# Fitting a nanobody to a DUF1259 protein

An isoleucine sits on a helix of the DUF1259 domain-containing protein from Weizmannia acidilactici, and in the starting model the nanobody's phenylalanines gathered around it. The structures and binding outcomes described here are computational predictions, and none came from an assay.

Target sequence: MIVSHPFCVVQRLRNINATILGRRTRSTLSLPFALSFENNRNGRTLNLGETVILENEINPFLTALRKRGITVTAVHNHRLFDSPRLMYMHWENVGNPFEFAQNSISTAKEAGLF

Starting nanobody: QVQLVESGGGSVQAGGSLRLSCAASGNIQSFFNIGWFRQGPGKEREGVASIISFFDQPYYTDSVKGRFTISQDNAKNTIYLQMNSLKPEDTAMYFCAGTTVLTDDPLNPKYYQYWGRGTQVTVSS

Structure prediction before any mutation:
């Protein structure tokens, strides 16, 4: 499982109908929901999350992550010429990787990202 | 409650192939892990393959790596186990199982709460 590797990344694409420079995108660079886990010390890993996020989803997702004690560390855009406006949100902790993954997925569903 | 129903078992000669299916009555994405377990004659139930449904991330027990492939079809609410290069030691009752909790031991049957009835696979030499 995740703890049996020096690091691990799991990801999927969000189902957002988006364009960049007028062209449809389904790239892992534009529409990811991704988690990474590394630097395992006694079952506690460095856990990072990243997702593409729509403007109206930011506060609900942020609030739900914060209720679970998860640090939100960045909210920004990657692109200038997207439609709709694609923002990117990052969250992180040090802890049990399965707990982080379970909380990240549950929070994303709660906030309507999936 | 989600019900799991296996199909596709049968008898095959060593070296042959079978494809098992597990149909769910509800949304398969309600599970964090879902997979295949087996119990051979005189043996305890053991994990064969499982998948983190949300990420489509598979796990396999060592004895089946390279021979078996787990997959999911979310539109059909079904998971599959493609079993190639079958050996007599693969003879067992195969069970589909799911859990709503992500675990650090995804092939351990004790973490799974939803179980199908099983389908028999018999591999003759």
């Amino acid at each position: 499982m995740i703890v049996s590797h020096p690091f691990c990344v799991v990801q999927r694409l969000r189902n957002i109908n988006a364009t960049i420079l007028g062209r449809r995108t389904r790239s892992t660079l534009s529409l990811p929901f991704a988690l990474s886990f590394e630097n395992n010390r006694n079952g506690r890993t460095l856990n990072l999350g990243e997702t593409v996020i729509l403007e109206n989803e930011i506060n609900p997702f942020l609030t739900a992550l914060r209720k679970r004690g998860i640090t939100v560390t960045a909210v920004h855009n990657h692109r200038l010429f997207d439609s709709p406006r694609l923002m990117y949100m990052h969250w992180e902790n040090v802890g049990n990787p399965f707990e982080f993954a379970q909380n990240s997925i549950s929070t994303a569903k709660e906030a309507g990202l999936f | 409650q989600v019900q799991l129903v296996e199909s596709g078992g049968g008898s095959v000669q060593a070296g042959g192939s079978l494809r098992l299916s597990c149909a769910a009555s509800g949304n398969i994405q309600s599970f964090f892990n879902i997979g295949w377990f087996r119990q051979g004659p005189g043996k305890e139930r053991e994990g064969v393959a499982s998948i983190i449904s949300f990420f489509d991330q598979p796990y396999y027990t060592d004895s089946v790596k390279g021979r078996f492939t787990i997959s999911q079809d979310n539109a059909k609410n079904t998971i599959y186990l493609q079993m190639n290069s079958l050996k007599p030691e693969d003879t067992a009752m195969y069970f589909c199982a799911g859990t709503t909790v992500l675990t650090d031991d995804p092939l351990n049957p004790k973490y799974y709460q939803y179980w199908g009835r099983g389908t028999q696979v018999t591999v003759s030499s």

That isoleucine is the target's Ile105, which met the binder's Phe32 from CDR1 and Phe54 and Phe55 from CDR2. CDR3, the remaining binding loop, lay against target Phe98 and Ala101. Numbering is sequential along each chain and follows no antibody scheme. Every mutation was made in the binder, on the best design so far, called the reference.

## Trial 1: Positions 32 and 59

For Phe32→Ile with Tyr59→Ile, the predicted call was worse. Phe32 had rested against target Gln102 and Ile105, and Tyr59, in CDR2, against target Met1. The variant could not be placed reliably. Isoleucine may have covered less surface than the rings did, but neither mutation could be singled out.

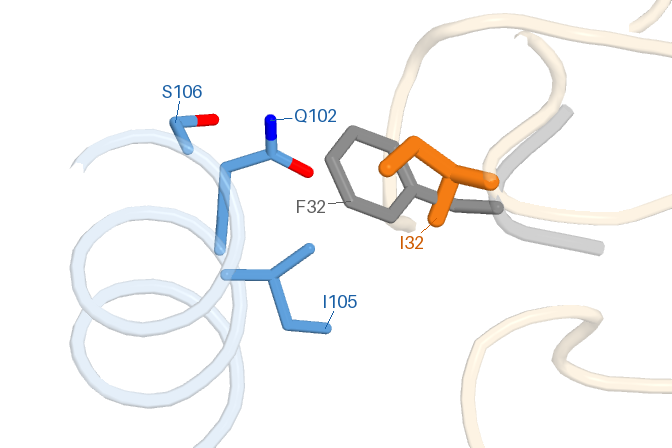
Phe32→Ile near target Gln102, Ile105 and Ser106, with the old side chain gray, the new one orange and target residues blue. These views use one predicted model apiece and draw its polar contacts as dashes; the discussion ignores those that don't recur across predictions.

## Trial 2: Positions 102 and 104

Compared with the reference, the binder carrying Leu102→Ile and Asp104→Arg showed about the same predicted affinity. In CDR3, position 102 moved from target Phe98 and Ala101 to Glu99 and Gln102, making a backbone hydrogen bond to the latter. Arg104 traded the aspartate's contact with target Phe98 for a salt bridge to Glu99. Binder Gln57 and Pro106 picked up target Val10 and Phe98, respectively. Gains and losses may have cancelled, and neither mutation was kept.

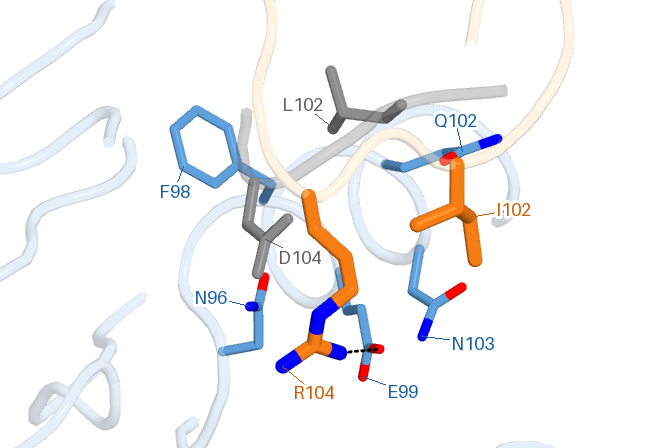
Leu102→Ile and Asp104→Arg near target Phe98, Glu99 and Gln102, with the old binder laid onto the new pose.

## Trial 3: Positions 55 and 104

My read on Phe55→Ile with Asp104→Glu was a large loss in predicted affinity. Phe55 had nestled among the target's strand residues Val10, Gln11, Phe33 and Leu35 and its helical Ile105, while Asp104 had touched target Phe98. No dependable binding arrangement emerged. Losing the broad ring seems a likelier cause than lengthening the acid, though they changed together.

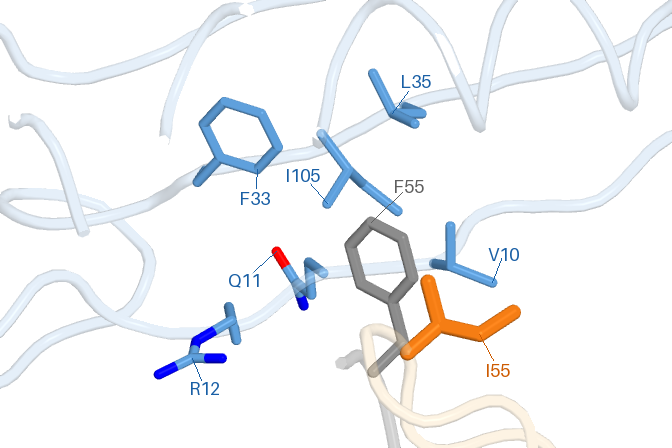
Phe55→Ile laid onto the earlier pose, near target Val10, Phe33, Leu35 and Ile105.

## Trial 4: Positions 52 and 57

Under Ile52→Leu and Gln57→Ile, the modelled interface became stronger. Neither CDR2 position had touched the target consistently. Now Leu52 reached target Ile2, Ile57 met target Val10, and binder Leu102 gained a backbone hydrogen bond to target Gln102. Pairing these greasy side chains plausibly hid more nonpolar surface from water. Both mutations entered the reference.

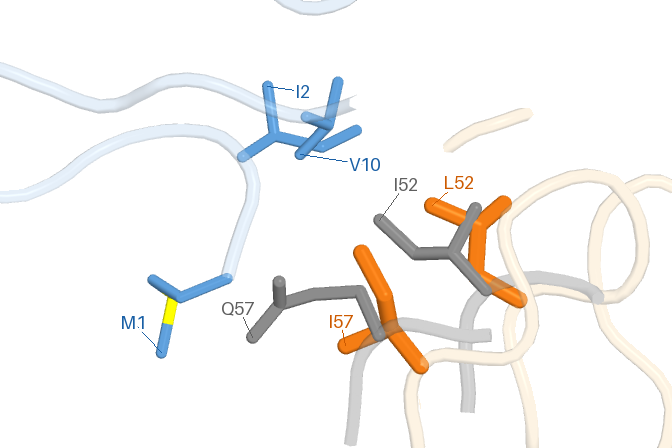
Ile52→Leu and Gln57→Ile beside target Met1, Ile2 and Val10.

## Trial 5: Positions 55 and 102

For Phe55→Asp with Leu102→Met, the computed call was far worse. Phe55 had occupied its largely hydrophobic niche, now also touching target Arg12, and Leu102 had lain against target Ile2, Phe98, Ala101 and Gln102. The variant had no trustworthy placement. Burying a carboxylate where the ring had been would be costly, although methionine may have contributed.

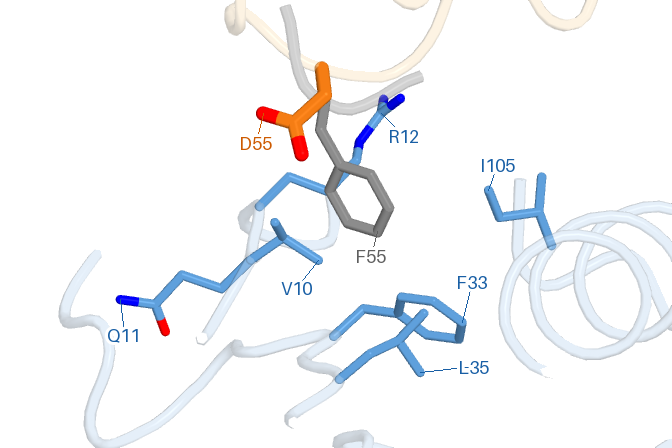
Phe55→Asp laid onto the earlier pose, near target Val10, Arg12, Phe33 and Leu35.

## Trial 6: Positions 29 and 101

Against the reference, the binder carrying Gln29→Asp and Val101→Arg showed a gain in predicted affinity. Asp29 kept CDR1's backbone hydrogen bond to target Lys109, and Arg101 in CDR3 only grazed target Gln102, as valine had. These contacts did not explain the gain, though an acid might suit the target's positively charged Lys109 and Arg12. Both mutations were carried forward.

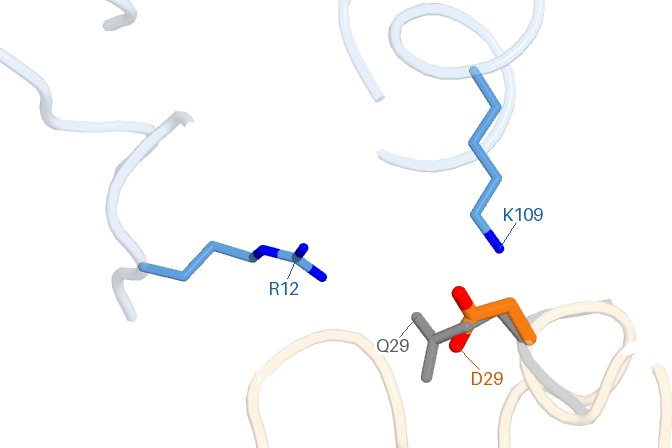
Gln29→Asp near target Arg12 and Lys109.

## Trial 7: Positions 102 and 113

I read Leu102→Ile with Gln113→Lys as a gain in computed affinity. In this reference, Leu102 touched target Ala101 and Gln102. Isoleucine preserved those contacts and the backbone hydrogen bond, and recovered target Phe98. Position 113, also in CDR3, made no consistent contact before or after. Isoleucine's branching near the backbone may have suited the helix, although it brought no net gain alongside Arg104 in trial 2. Both mutations were kept.

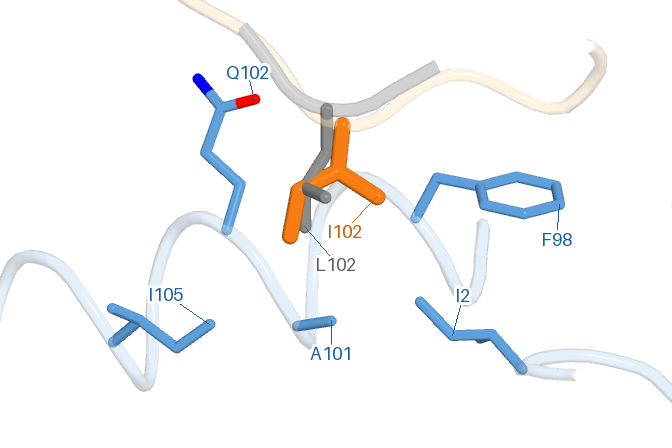
Leu102→Ile beside target Phe98, Ala101 and Gln102.

## Trial 8: Positions 54 and 100

Under Phe54→Glu and Thr100→Val, the predicted interface became much weaker. Phe54 had pressed against target Arg12, Phe33, Ile105, Lys109 and Phe114, with a backbone hydrogen bond to Arg12. Thr100, in CDR3, had merely brushed target Gln102. The variant found no convincing binding position. Despite the positive charges nearby, glutamate probably could not replace the ring's nonpolar packing.

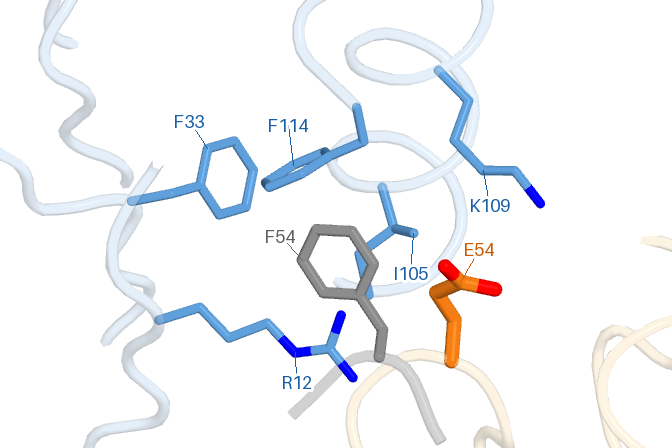
Phe54→Glu among target Arg12, Phe33, Ile105, Lys109 and Phe114.

## Trial 9: Positions 53 and 100

For Ser53→Thr with Thr100→Asp, the predicted call was better. Position 53 in CDR2 still had no lasting target contact, and position 100 still only skimmed target Gln102. The contacts offered no explanation, though an effect on loop shape is possible. The pair joined the reference.

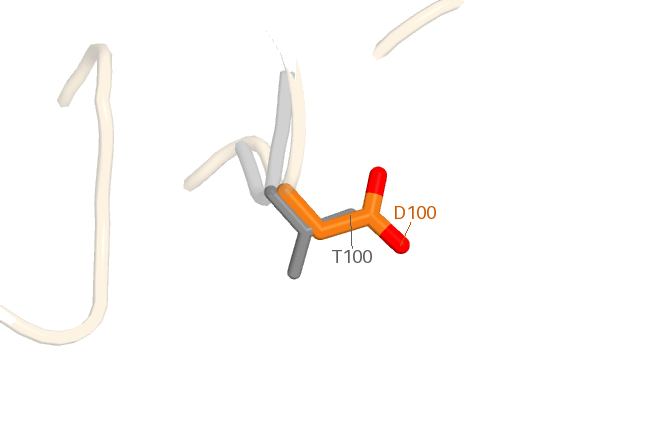
Thr100→Asp, with no target residue close enough to be drawn.

## Trial 10: Positions 55 and 59

Relative to the reference, the binder carrying Phe55→Leu and Tyr59→Asn showed a large loss of predicted affinity. Leu55 retained target Val10, Gln11 and Ile105 but lost Arg12, Phe33 and Leu35. Asn59 still met target Met1. This suggested that hydrophobicity alone was insufficient at position 55, where the ring's reach also seemed to matter.

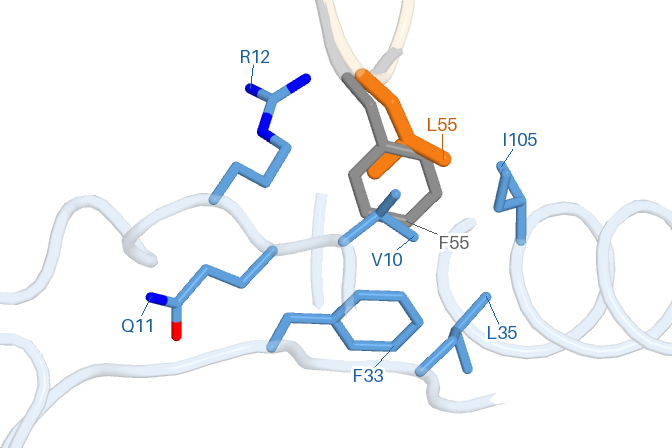
Phe55→Leu among target Val10, Gln11, Arg12, Phe33, Leu35 and Ile105.

## Trial 11: Positions 54 and 102

My read on Phe54→Thr with Ile102→Phe was a steep fall in expected affinity. The variant's position was too uncertain to assign contacts. Threonine may have underfilled the space by target Phe33, Ile105 and Phe114, while phenylalanine may have crowded isoleucine's place against target Phe98, Ala101 and Gln102.

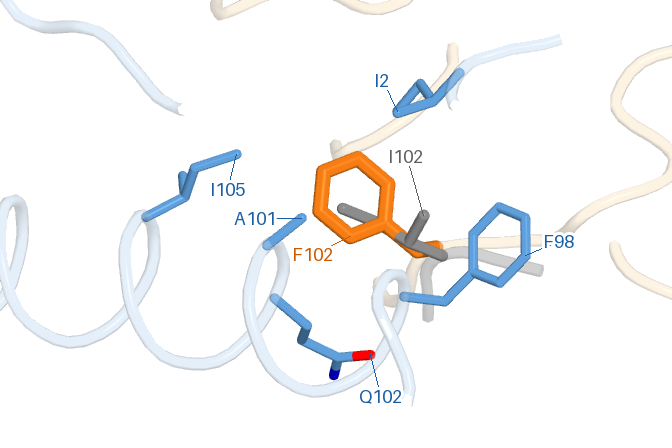
Ile102→Phe near target Phe98, Ala101 and Gln102.

## Trial 12: Positions 32 and 57

Under Phe32→Ser and Ile57→Thr, the modelled interface became weaker. Ser32 lost the ring's hold on target Gln102 and Ile105, and position 57 shifted from target Val10 to Met1. Both replacements were smaller and more polar, so either could have cost hydrophobic packing.

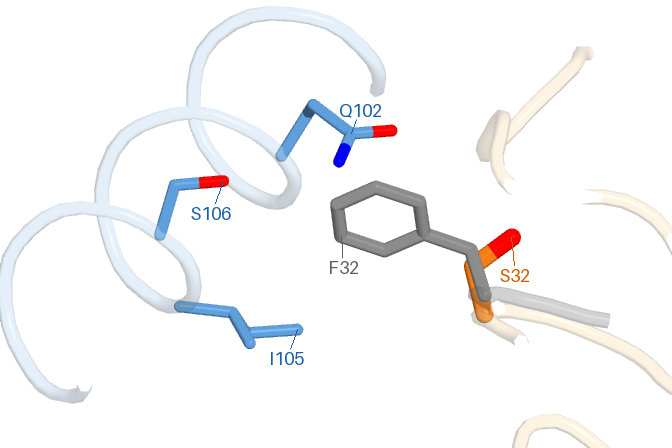
Phe32→Ser near target Gln102, Ile105 and Ser106.

## Trial 13: Positions 59 and 102

For Tyr59→Phe with Ile102→Met, the computed call was far worse. Phe59 stayed on target Met1. Met102 kept target Phe98, Gln102 and the backbone hydrogen bond but lost Ala101. Flexible methionine may have fitted less snugly, though so small a contact change did not fully explain the drop.

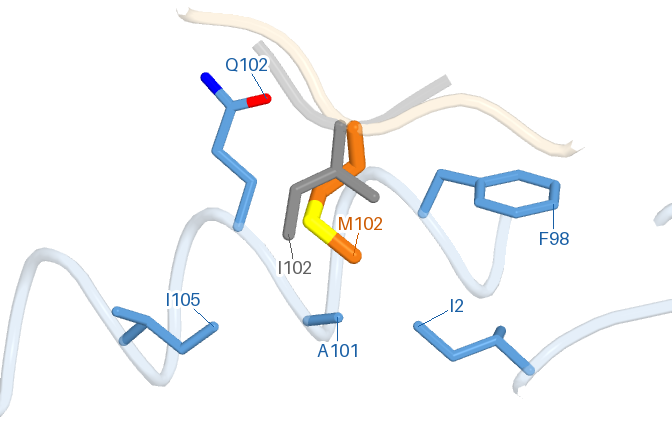
Ile102→Met beside target Phe98, Ala101 and Gln102.

## Trial 14: Positions 101 and 102

Compared with the reference, the binder carrying Arg101→Ala and Ile102→Arg showed much lower predicted affinity. Position 101 still only grazed target Gln102. Arg102 touched target Gln102 and formed a salt bridge with Glu99, but gave up Phe98, Ala101 and its backbone hydrogen bond. Binder Thr103 now bonded to target Gln102, and binder Pro106 replaced Asp104 against target Phe98. The new charge pair apparently could not compensate for the rearranged loop.

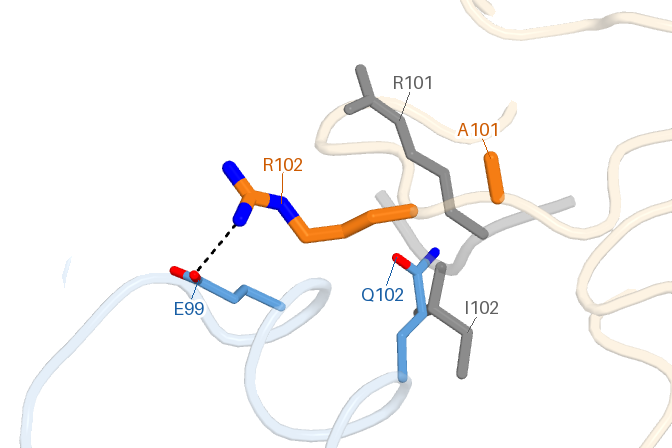
Ile102→Arg and Arg101→Ala near target Glu99 and Gln102, with the old binder laid onto the new pose.

## Trial 15: Positions 57 and 59

I read Ile57→Leu with Tyr59→Gln as making no real difference to predicted affinity. Leucine preserved the contact with target Val10, while Gln59 retained only a faint touch on target Met1. The ring at position 59 thus seemed dispensable, unless leucine offset its loss. The reference stayed unchanged.

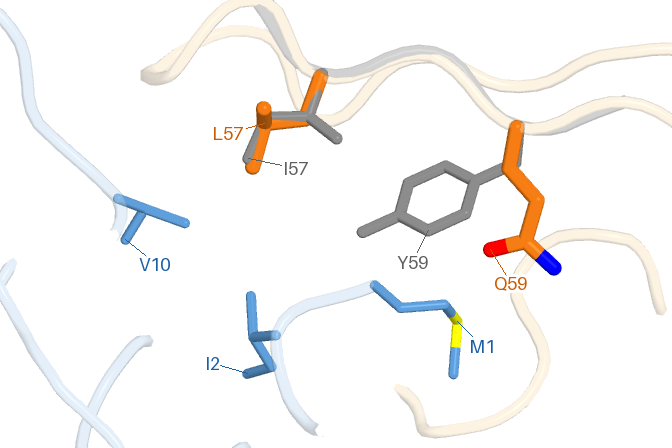
Ile57→Leu and Tyr59→Gln beside target Met1, Ile2 and Val10.

## Trial 16: Positions 54 and 103

Under Phe54→Leu and Thr103→Leu, the computed interface became far weaker. Leu54 kept the backbone hydrogen bond and most of the ring's neighbours but lost target Lys109. Position 103 in CDR3 still only brushed target Phe98. Elsewhere, binder Phe55 lost target Arg12, and binder Ile102 lost target Phe98, suggesting that the fit had loosened beyond the mutated sites.

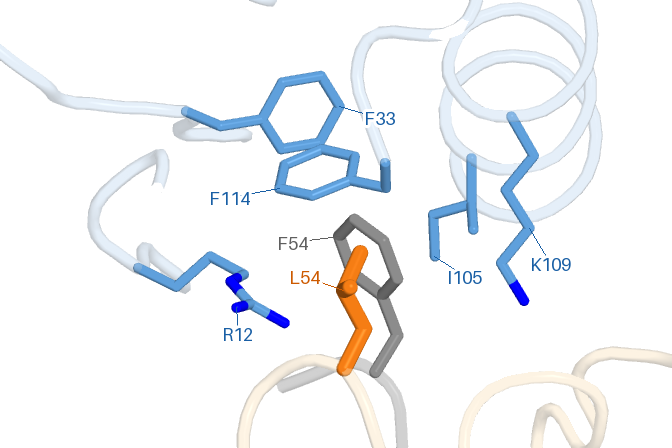
Phe54→Leu among target Arg12, Phe33, Ile105, Lys109 and Phe114.

## Trial 17: Positions 55 and 102

For Phe55→Trp with Ile102→Tyr, the predicted call was far worse. Both larger residues kept their predecessors' contacts, and Tyr102 added target Ile105, but binder Ile57 came away from target Val10. The extra bulk may have strained the fit, since touching the same residues need not mean packing as well.

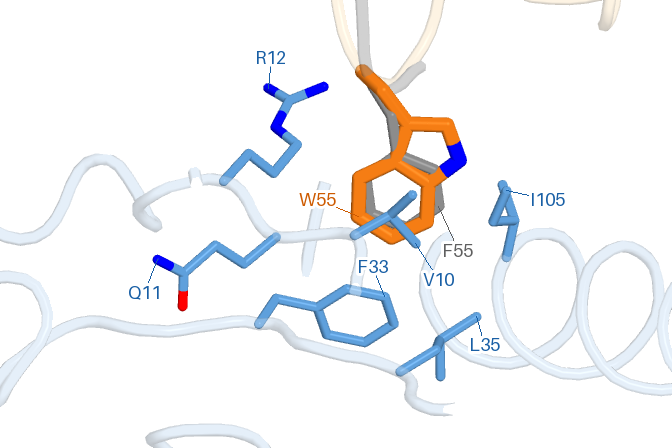
Phe55→Trp among target Val10, Arg12, Phe33, Leu35 and Ile105.

## The resulting design

The best design was the reference established in trial 9: QVQLVESGGGSVQAGGSLRLSCAASGNIDSFFNIGWFRQGPGKEREGVASILTFFDIPYYTDSVKGRFTISQDNAKNTIYLQMNSLKPEDTAMYFCAGTDRITDDPLNPKYYKYWGRGTQVTVSS

It carried Gln29→Asp, Ile52→Leu, Ser53→Thr, Gln57→Ile, Thr100→Asp, Val101→Arg, Leu102→Ile and Gln113→Lys. Its predicted binding was far better than the starting nanobody's, and its interface was modelled with confidence.

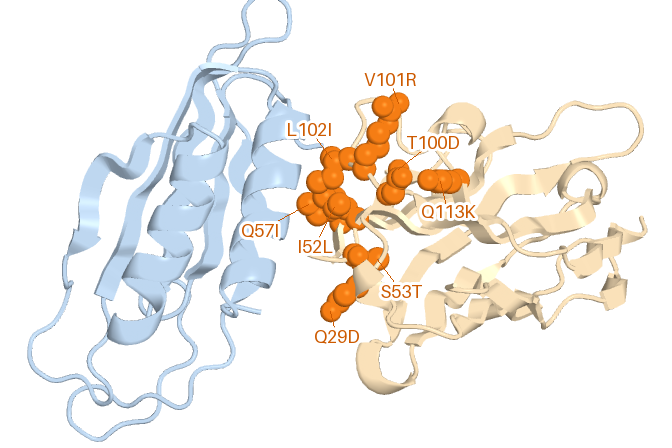
The whole final complex, with the target pale blue, the binder pale orange and side chains that differ from the start as orange spheres.

## What this target wants

Because mutations came in pairs, preferences at single positions remain inferences. The predictions favored phenylalanine at binder positions 54 and 55, against target Phe33 and Ile105. Every variant that replaced either fared far worse.

Around that core, they favored Phe32 against target Gln102 and Ile105, Leu52 against target Ile2, and isoleucine or leucine at 57 against target Val10. In CDR3, they favored a compact, branched hydrophobic residue at 102, lying on target Phe98 and Ala101 with a backbone hydrogen bond to Gln102. Binder Asp104 and Tyr59 completed the interface, though the latter seemed more negotiable.

The predictions argued against acidic, smaller or bulkier substitutes in the phenylalanine pair, and against long or aromatic side chains at binder position 102. Salt bridges to target Glu99 brought no net predicted gain, so the models gave no reason to trade close hydrophobic packing for them.